Researcher: How does a binder grip a mostly helical patch where alanines, a methionine and an isoleucine lie among histidines and charged side chains? The target is a gammaproteobacterial protein from the family of arsenate reductases and their relatives, and the binder is an 88-residue miniprotein.

Target sequence: MANTSTPPVLYGIKNCDTVKKARKWLDANNIEYVFHDFRSDGLHANQLKKWFSQADITTVVNKRSTTWKQLDHADQQALEAGHGQAIIMANPTLIKRPVLELNGEVTFGFKPEHYQTIFDQ

Starting binder: HLSEEELEEAFVRAMRKFVEILEKQYKGISPKEAVKLAYEAVFEYMMYRQLKAGYGGLPEEEAKERLSEIFKRLGERFAEEYFKELAQ

Computed backbone of the complex, before any changes:
């Protein structure tokens, strides 16, 4: 890549199976990236607000999780309105993982075919 | 709608609870960072809730200004008291 490019940032939880698969794929394809662990490196409300502005709630949050189902209705409403950053910071497993940030665009989850499309450019 | 006193009580309660959650969730987080993150998150969450409920019957922009002043004051007070407690 050109030396002025910002490297991709991969966000997730270090020991998550899907995150490990994405990292192995990136390594196998000789793609340099920065890894950001939600739990050790933290989550900031402004970063989450940005993700919600670029993607709808069903893309960002796993609404099938037990954690989601146990939230009260006001918290579910806040998440659906894109104002649930506090809830996610307290429960980062709500986020669909991994999150790939590249050139200002964000992708949630990992599929090898999708990553191949993203990085063929 | 909540009275100003009820709003202040809710904000302080949310701050205390969220700081506790952050300190459990993020091993090694400093008290200063925990309070900062809690303030940012609680501010945004309660702002949303109060504007959705129609705070004080005010126009949205006026409500935002009023709530921002209240939350800033409460956040500063919370931080001062919290760090005073930690100094033992």
């Amino acid at each position: 890549m050109a030396n002025t490019s910002t490297p991709p940032v991969l966000y997730g939880i270090k020991n998550c199976d899907t995150v490990k698969k994405a990292r192995k794929w990136l390594d196998a394809n000789n793609i340099e990236y920065v890894f950001h662990d939600f739990r050790s490196d933290g989550l900031h409300a402004n970063q989450l607000k940005k993700w919600f502005s670029q993607a709808d709630i069903t893309t960002v949050v796993n609404k099938r999780s037990t954690t989601w189902k146990q939230l009260d209705h006001a918290d579910q409403q806040a998440l659906e309105a894109g104002h649930g950053q506090a809830i996610i910071m307290a429960n980062p497993t709500l986020i669909k993982r991994p999150v790939l940030e590249l050139n200002g665009e964000v992708t949630f989850g990992f599929k090898p075919e999708h990553y191949q499309t993203i990085f063929d450019q | 709608h909540l009275s100003e006193e009820e709003l202040e009580e809710a904000f302080v309660r949310a701050m205390r609870k969220f700081v506790e959650i952050l300190e459990k969730q993020y091993k090694g987080i400093s008290p200063k960072e925990a309070v900062k993150l809690a303030y940012e998150a609680v501010f945004e969450y309660m702002m949303y809730r109060q504007l959705k409920a129609g705070y004080g019957g005010l126009p949205e922009e006026e409500a935002k200004e009023r709530l921002s002043e209240i939350f800033k004051r409460l956040g500063e007070r919370f931080a001062e008291e919290y760090f005073k407690e930690l100094a033992q």

Modeller: It has to cover nonpolar surface while giving buried polar groups partners to replace water. Every structure and effect on binding discussed here comes from computation, not experiment.

Researcher: Binder Glu44, on helix 2, rests against target His83. Judge the Glu44Asp candidate: does binding drop?

Modeller: No, it is predicted to climb. Asp44 keeps that contact and adds a hydrogen bond to the histidine, perhaps because the shorter side chain places its carboxylate well in this pose. Binder Phe18 and Leu22 also reach target Met89, and binder Lys52 hydrogen-bonds to target Gln77. This becomes the parent sequence, on which further substitutions are made.

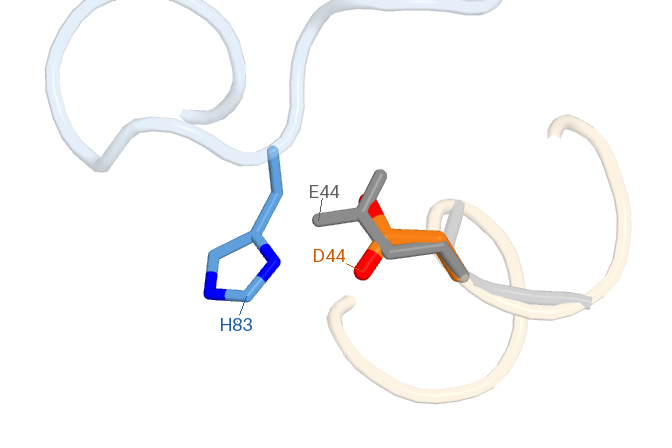
Glu44Asp beside target His83, with the old side chain gray, the new one orange and target residues blue. In every panel, a dashed line is a polar contact in that particular model; the text goes by what most predictions agree on, which may be fewer bonds.

Researcher: Binder Tyr26, in a loop, touches target Leu43 and Met89 and hydrogen-bonds to the latter's backbone, while binder Asp44 holds target His83. How would you characterise the impact of Tyr26Leu/Asp44Glu?

Modeller: The modelled bound state is greatly destabilised, so the parent sequence stays. The binder cannot be placed reliably, leaving no contacts to explain the loss or divide it between the substitutions.

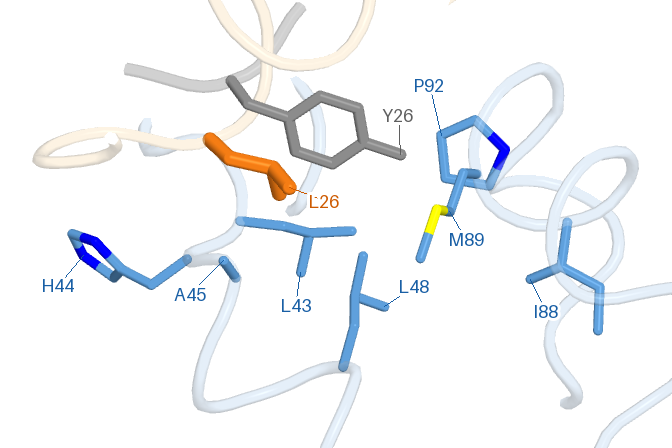
Tyr26Leu with target Leu43, His44 and Met89.

Researcher: So if I introduce Tyr26Gln alone, replacing the same ring against target Leu43 and Met89, does binding go down?

Modeller: No, it is expected to hold steady. Gln26 lies against target His44 and hydrogen-bonds to the backbone of target Ala45, while binder Gln25 bonds to the backbones of target Leu43 and Met89. These links plausibly compensate for the ring. The parent sequence keeps tyrosine.

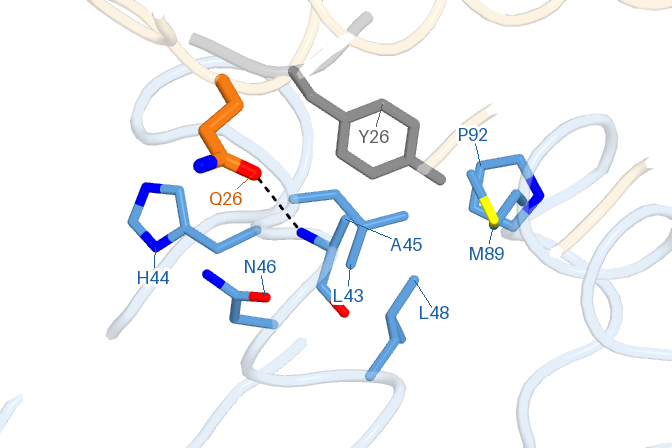
Tyr26Gln with target Leu43, His44, Ala45 and Met89.

Researcher: Does binding survive Tyr26Ile intact, given the tyrosine's hydrogen bond to target Met89?

Modeller: No, it weakens in the prediction. Ile26 touches target Leu43 and His44 without a hydrogen bond, and binder Phe18 loses target Met89. A purely nonpolar side chain may be a poor partner for the backbone groups here.

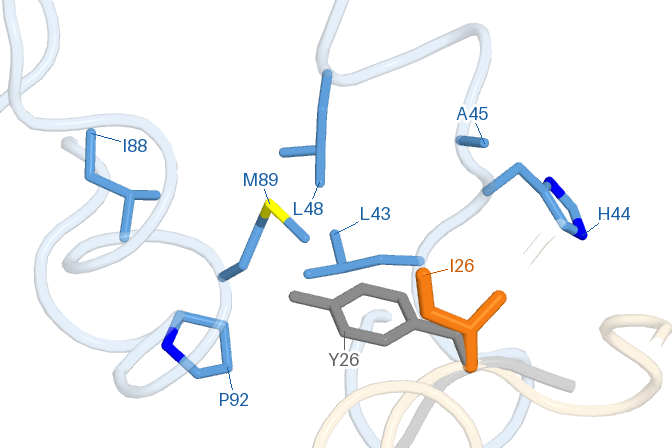
Tyr26Ile with target Leu43, His44 and Met89.

Researcher: Binder Glu20, on helix 1, has no lasting target contact, whereas Tyr26 meets target Leu43 and Met89. Would the binder bind better or worse after Glu20Lys/Tyr26Asn?

Modeller: Neither, predicted binding is similar. Lys20 also finds no steady partner, Asn26 touches target His44, and binder Gln25 bonds to the backbone of target Met89, possibly standing in for the tyrosine. Neither substitution is carried forward.

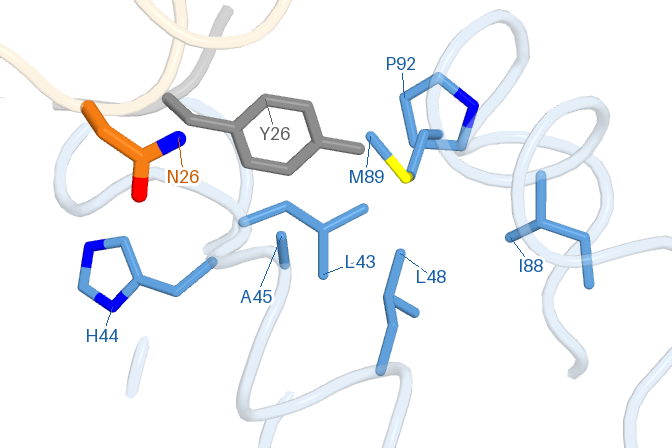
Tyr26Asn with target Leu43, His44 and Met89.

Researcher: Binder Tyr48, on helix 2, covers target Ala78, Ala81 and His83. Would you keep the Tyr48Phe candidate or drop it?

Modeller: Either way; computed binding hardly shifts. Phe48 covers the same residues plus target Gln77, which loses its hydrogen bond to binder Lys52. The ring seems to matter more than the hydroxyl. Tyr48 stays.

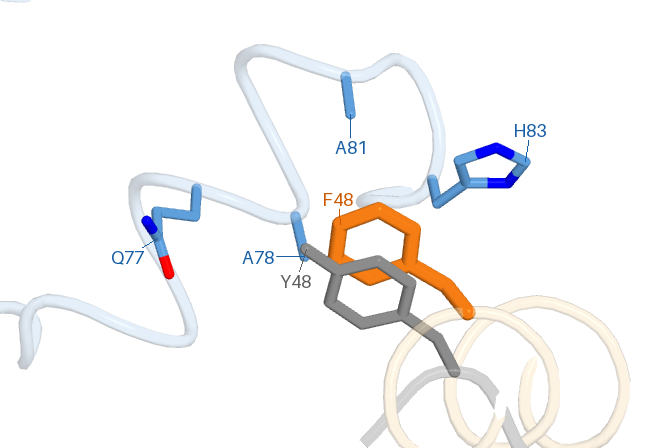
Tyr48Phe with target Gln77, Ala78, Ala81 and His83.

Researcher: Judge Asp44Ala, which removes the carboxylate bonded to target His83: does binding drop?

Modeller: Yes, it is predicted to drop. Ala44 makes no stable contact, and binder Phe18 slips off target Met89. New hydrogen bonds, from binder Gln25 to the backbone of target Ala90 and from binder Glu33 to target Asn46, apparently cannot replace the hold on the histidine.

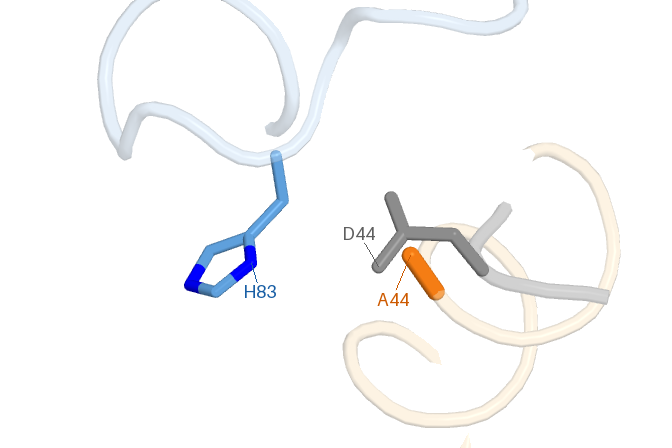
Asp44Ala beside target His83.

Researcher: Binder Phe18, on helix 1, lies across target Ala86, Met89 and Ala90. How would you characterise the impact of Phe18Met?

Modeller: The modelled bound state is stabilised, and Met18 joins the parent sequence. It touches target Ala86 and Met89 but not Ala90, while binder Tyr45 gains packing against target Asp75. A flexible chain may fit more comfortably than a rigid ring, though the contacts alone don't establish that.

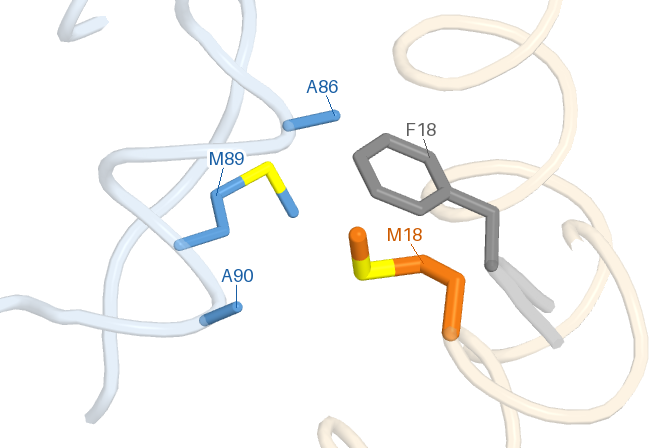
Phe18Met with target Ala86, Met89 and Ala90.

Researcher: Binder Ala41, on helix 2, sits against target Ala86. So if I introduce Ala41Gly, does binding go down?

Modeller: No, it holds steady in the prediction. Gly41 only grazes target Ala86 and Met89, and target Asp75 loses its packing with binder Tyr45 and its salt bridge with binder Arg49. Binder Gln25 bonding to the backbone of target Ala90, and binder Tyr26 meeting target Met89, may offset that. Glycine is not adopted.

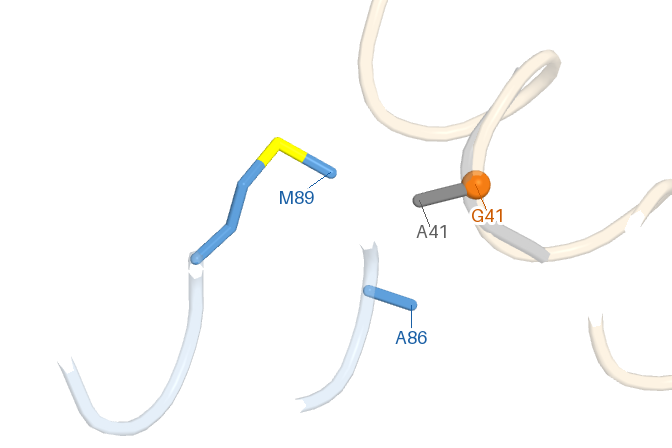
Ala41Gly with target Ala86 and Met89.

Researcher: Binder Leu37, also on helix 2, just brushes target Met89. Does binding survive Leu37Tyr intact?

Modeller: Yes, intact, as modelled. Tyr37 leans on target Lys49, while the salt bridge between binder Arg49 and target Asp75 is lost. The two may roughly cancel, and Leu37 stays.

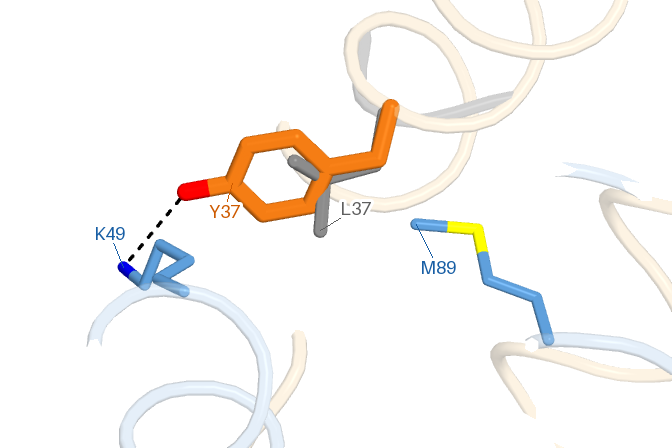
Leu37Tyr with target Lys49 and Met89.

Researcher: Binder Gln25, on helix 1, skims target Gly42, Met89 and Pro92. Would binding be better or worse after Gln25Leu?

Modeller: Neither, it is expected to be similar. Leu25 lightly touches target Leu43, Met89 and Ala90. Binder Tyr26, Lys27 and Glu33 gain contacts with target Met89, Leu43 and Asn46 respectively, but the packing and salt bridge at target Asp75 go. It looks like an even trade, and the parent sequence stands.

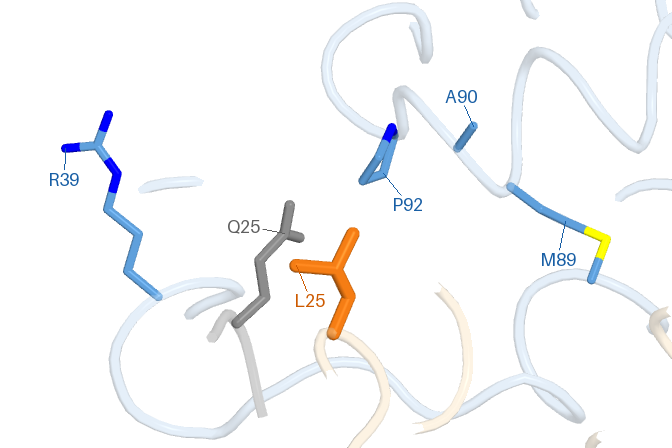
Gln25Leu with target Arg39, Met89, Ala90 and Pro92.

Researcher: Gln25Tyr puts a ring in place of that same loosely engaged glutamine. Would you keep it or drop it?

Modeller: Either way; predicted binding is about the same. Tyr25 makes only glancing contact with target Gly42 and Leu43, so its bulk probably buries little. Gln25 remains.

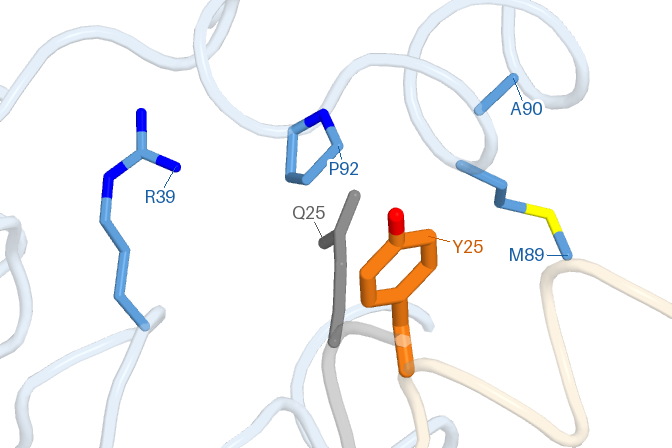
Gln25Tyr with target Arg39, Met89, Ala90 and Pro92.

Researcher: On binder helix 2, Glu40 has no consistent partner, while Tyr48 spans target Ala78, Ala81 and His83. Judge Glu40Ser/Tyr48Thr: does binding drop?

Modeller: Yes, computed binding drops. Ser40 scarcely reaches target Gln85, Thr48 retains only target His83, and binder Tyr45 loses target Ala78, although binder Lys27 gains a backbone hydrogen bond with target Leu43. Lost aromatic cover is a plausible cause, but neither substitution is seen alone.

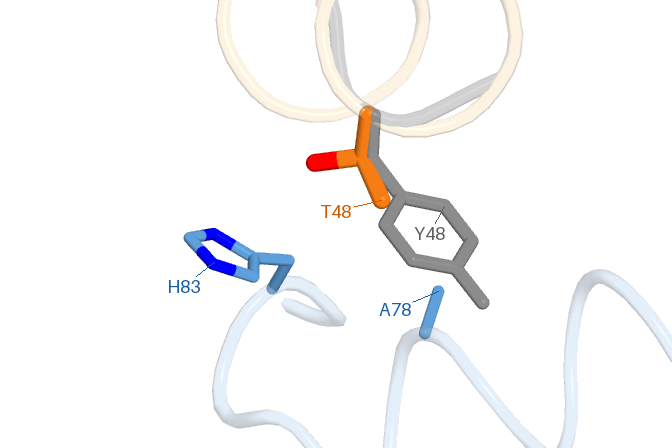
Tyr48Thr with target Ala78 and His83.

Researcher: In the current parent sequence, binder Tyr26 touches target Leu43 and His44 and bonds to their backbones, and binder Ala41 meets target Ala86. How would you characterise the impact of Tyr26Gln/Ala41Leu?

Modeller: The predicted bound state is greatly stabilised, and both substitutions enter the parent sequence. Gln26 rests on target His44 and bonds to the backbone of target Ala45, while Leu41 spreads over target Gln85, Ala86 and Met89. Binder Ile21 gains target Met89, and binder Gln25 gains packing and a hydrogen bond to the backbone at target Leu43.

Leucine may fill space that alanine leaves open. Tyr26Gln alone makes little difference, which points toward Leu41, but that comparison uses an earlier parent sequence, and the pair may cooperate.

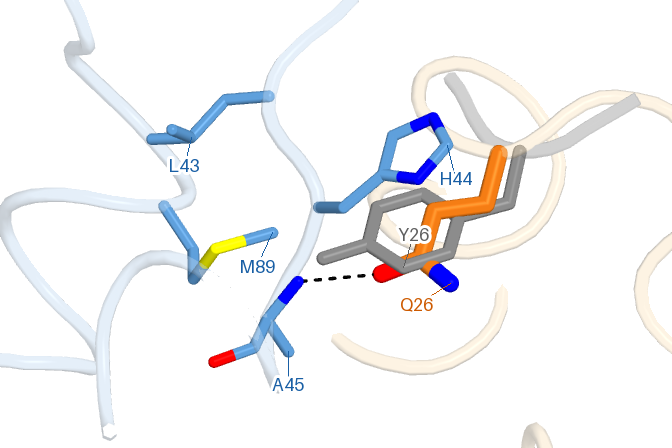
Tyr26Gln with target Leu43, His44, Ala45 and Met89.

Researcher: Binder Asp44 still bonds to target His83, and binder Gly75, on helix 3, has no regular target contact. So if I introduce Asp44Glu/Gly75Ala, does binding go down?

Modeller: No, it is predicted to hold steady. Ala75 stays unengaged, and Glu44 now both touches and hydrogen-bonds to target His83, unlike in the starting binder. That suggests the bond matters more than which acid supplies it. The parent sequence is unchanged.

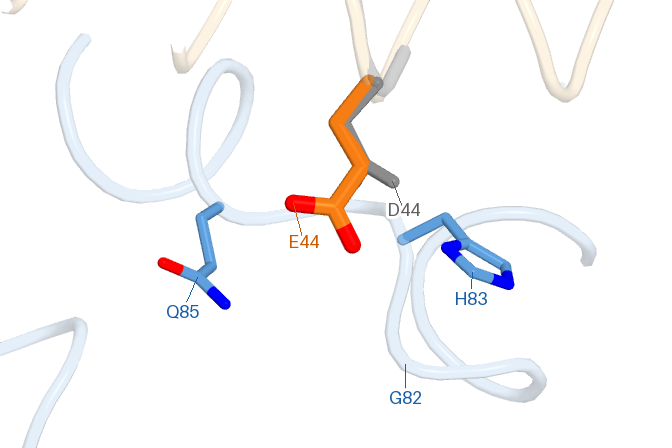
Asp44Glu with target Gly82, His83 and Gln85.

Researcher: Binder Lys52, on helix 2, now only brushes target Gln77. Does binding survive Lys52Arg intact?

Modeller: Yes, intact, according to the prediction. Arg52 keeps the charge and the same marginal contact, which probably explains the indifference. Lys52 stays.

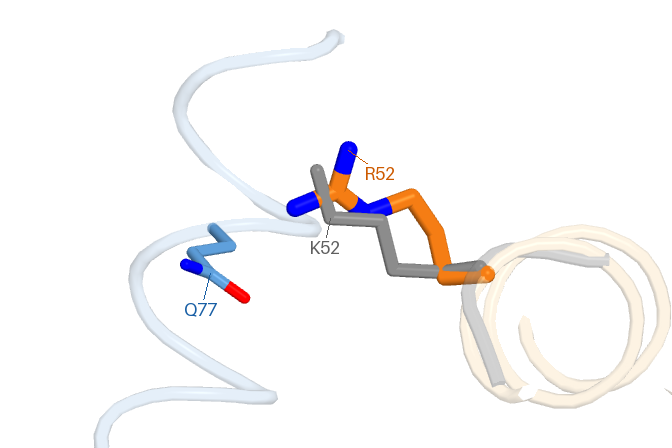
Lys52Arg beside target Gln77.

Researcher: Binder Tyr45, on helix 2, lies against target Asp75, Ala78 and Ile87 and hydrogen-bonds to the aspartate. Would you keep the Tyr45Glu candidate or drop it?

Modeller: Either way; modelled binding barely moves. Glu45 still touches target Ile87, but brings a negative charge near target Asp75, and binder Leu41 loses target Met89. Those changes look unfavourable, so the contacts don't explain the tolerance. Tyr45 is retained.

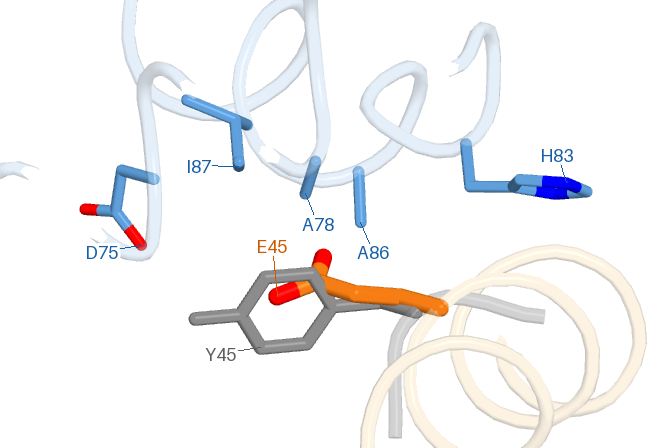
Tyr45Glu with target Asp75, Ala78 and Ile87.

Researcher: Which candidate ranks highest overall?

Modeller: The one carrying Phe18Met/Tyr26Gln/Ala41Leu/Glu44Asp. It is predicted to bind far better than the starting binder, with a confidently modelled interface.

Its sequence: HLSEEELEEAFVRAMRKMVEILEKQQKGISPKEAVKLAYELVFDYMMYRQLKAGYGGLPEEEAKERLSEIFKRLGERFAEEYFKELAQ

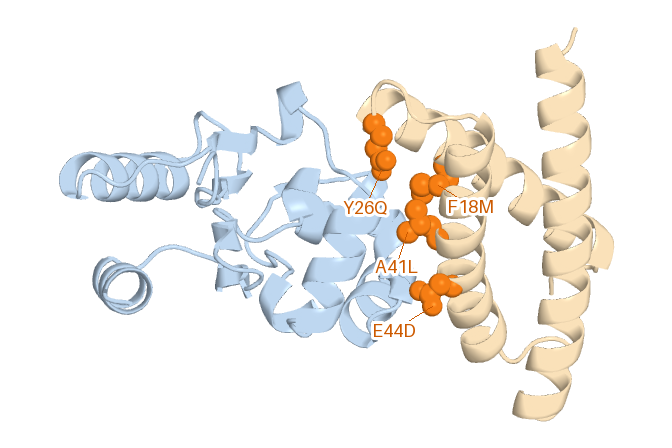
The whole complex, with the target pale blue, the binder pale orange and the side chains that differ from the start as orange spheres.

Researcher: What does this target want from a binder, then?

Modeller: The predictions favour nonpolar cover over target Ala86, Met89 and Ala90, supplied by binder Met18, Ile21 and Leu41. Beside that, they favour an acid at binder position 44 that hydrogen-bonds to target His83, and an aromatic ring at 48 over target Ala78 and Ala81. Binder position 26 does best with a side chain capable of hydrogen bonding, with glutamine alongside Leu41 ranking highest.

Binder Tyr45 and Arg49 engage target Asp75, and binder Glu40 pairs with target Lys49, but none is shown to be essential. Binder positions 25, 37, 45 and 52 tolerate the substitutions tried. The predictions argue against alanine at 44 and isoleucine at 26 and, less certainly because they come with other substitutions, against leucine at 26 and threonine at 48.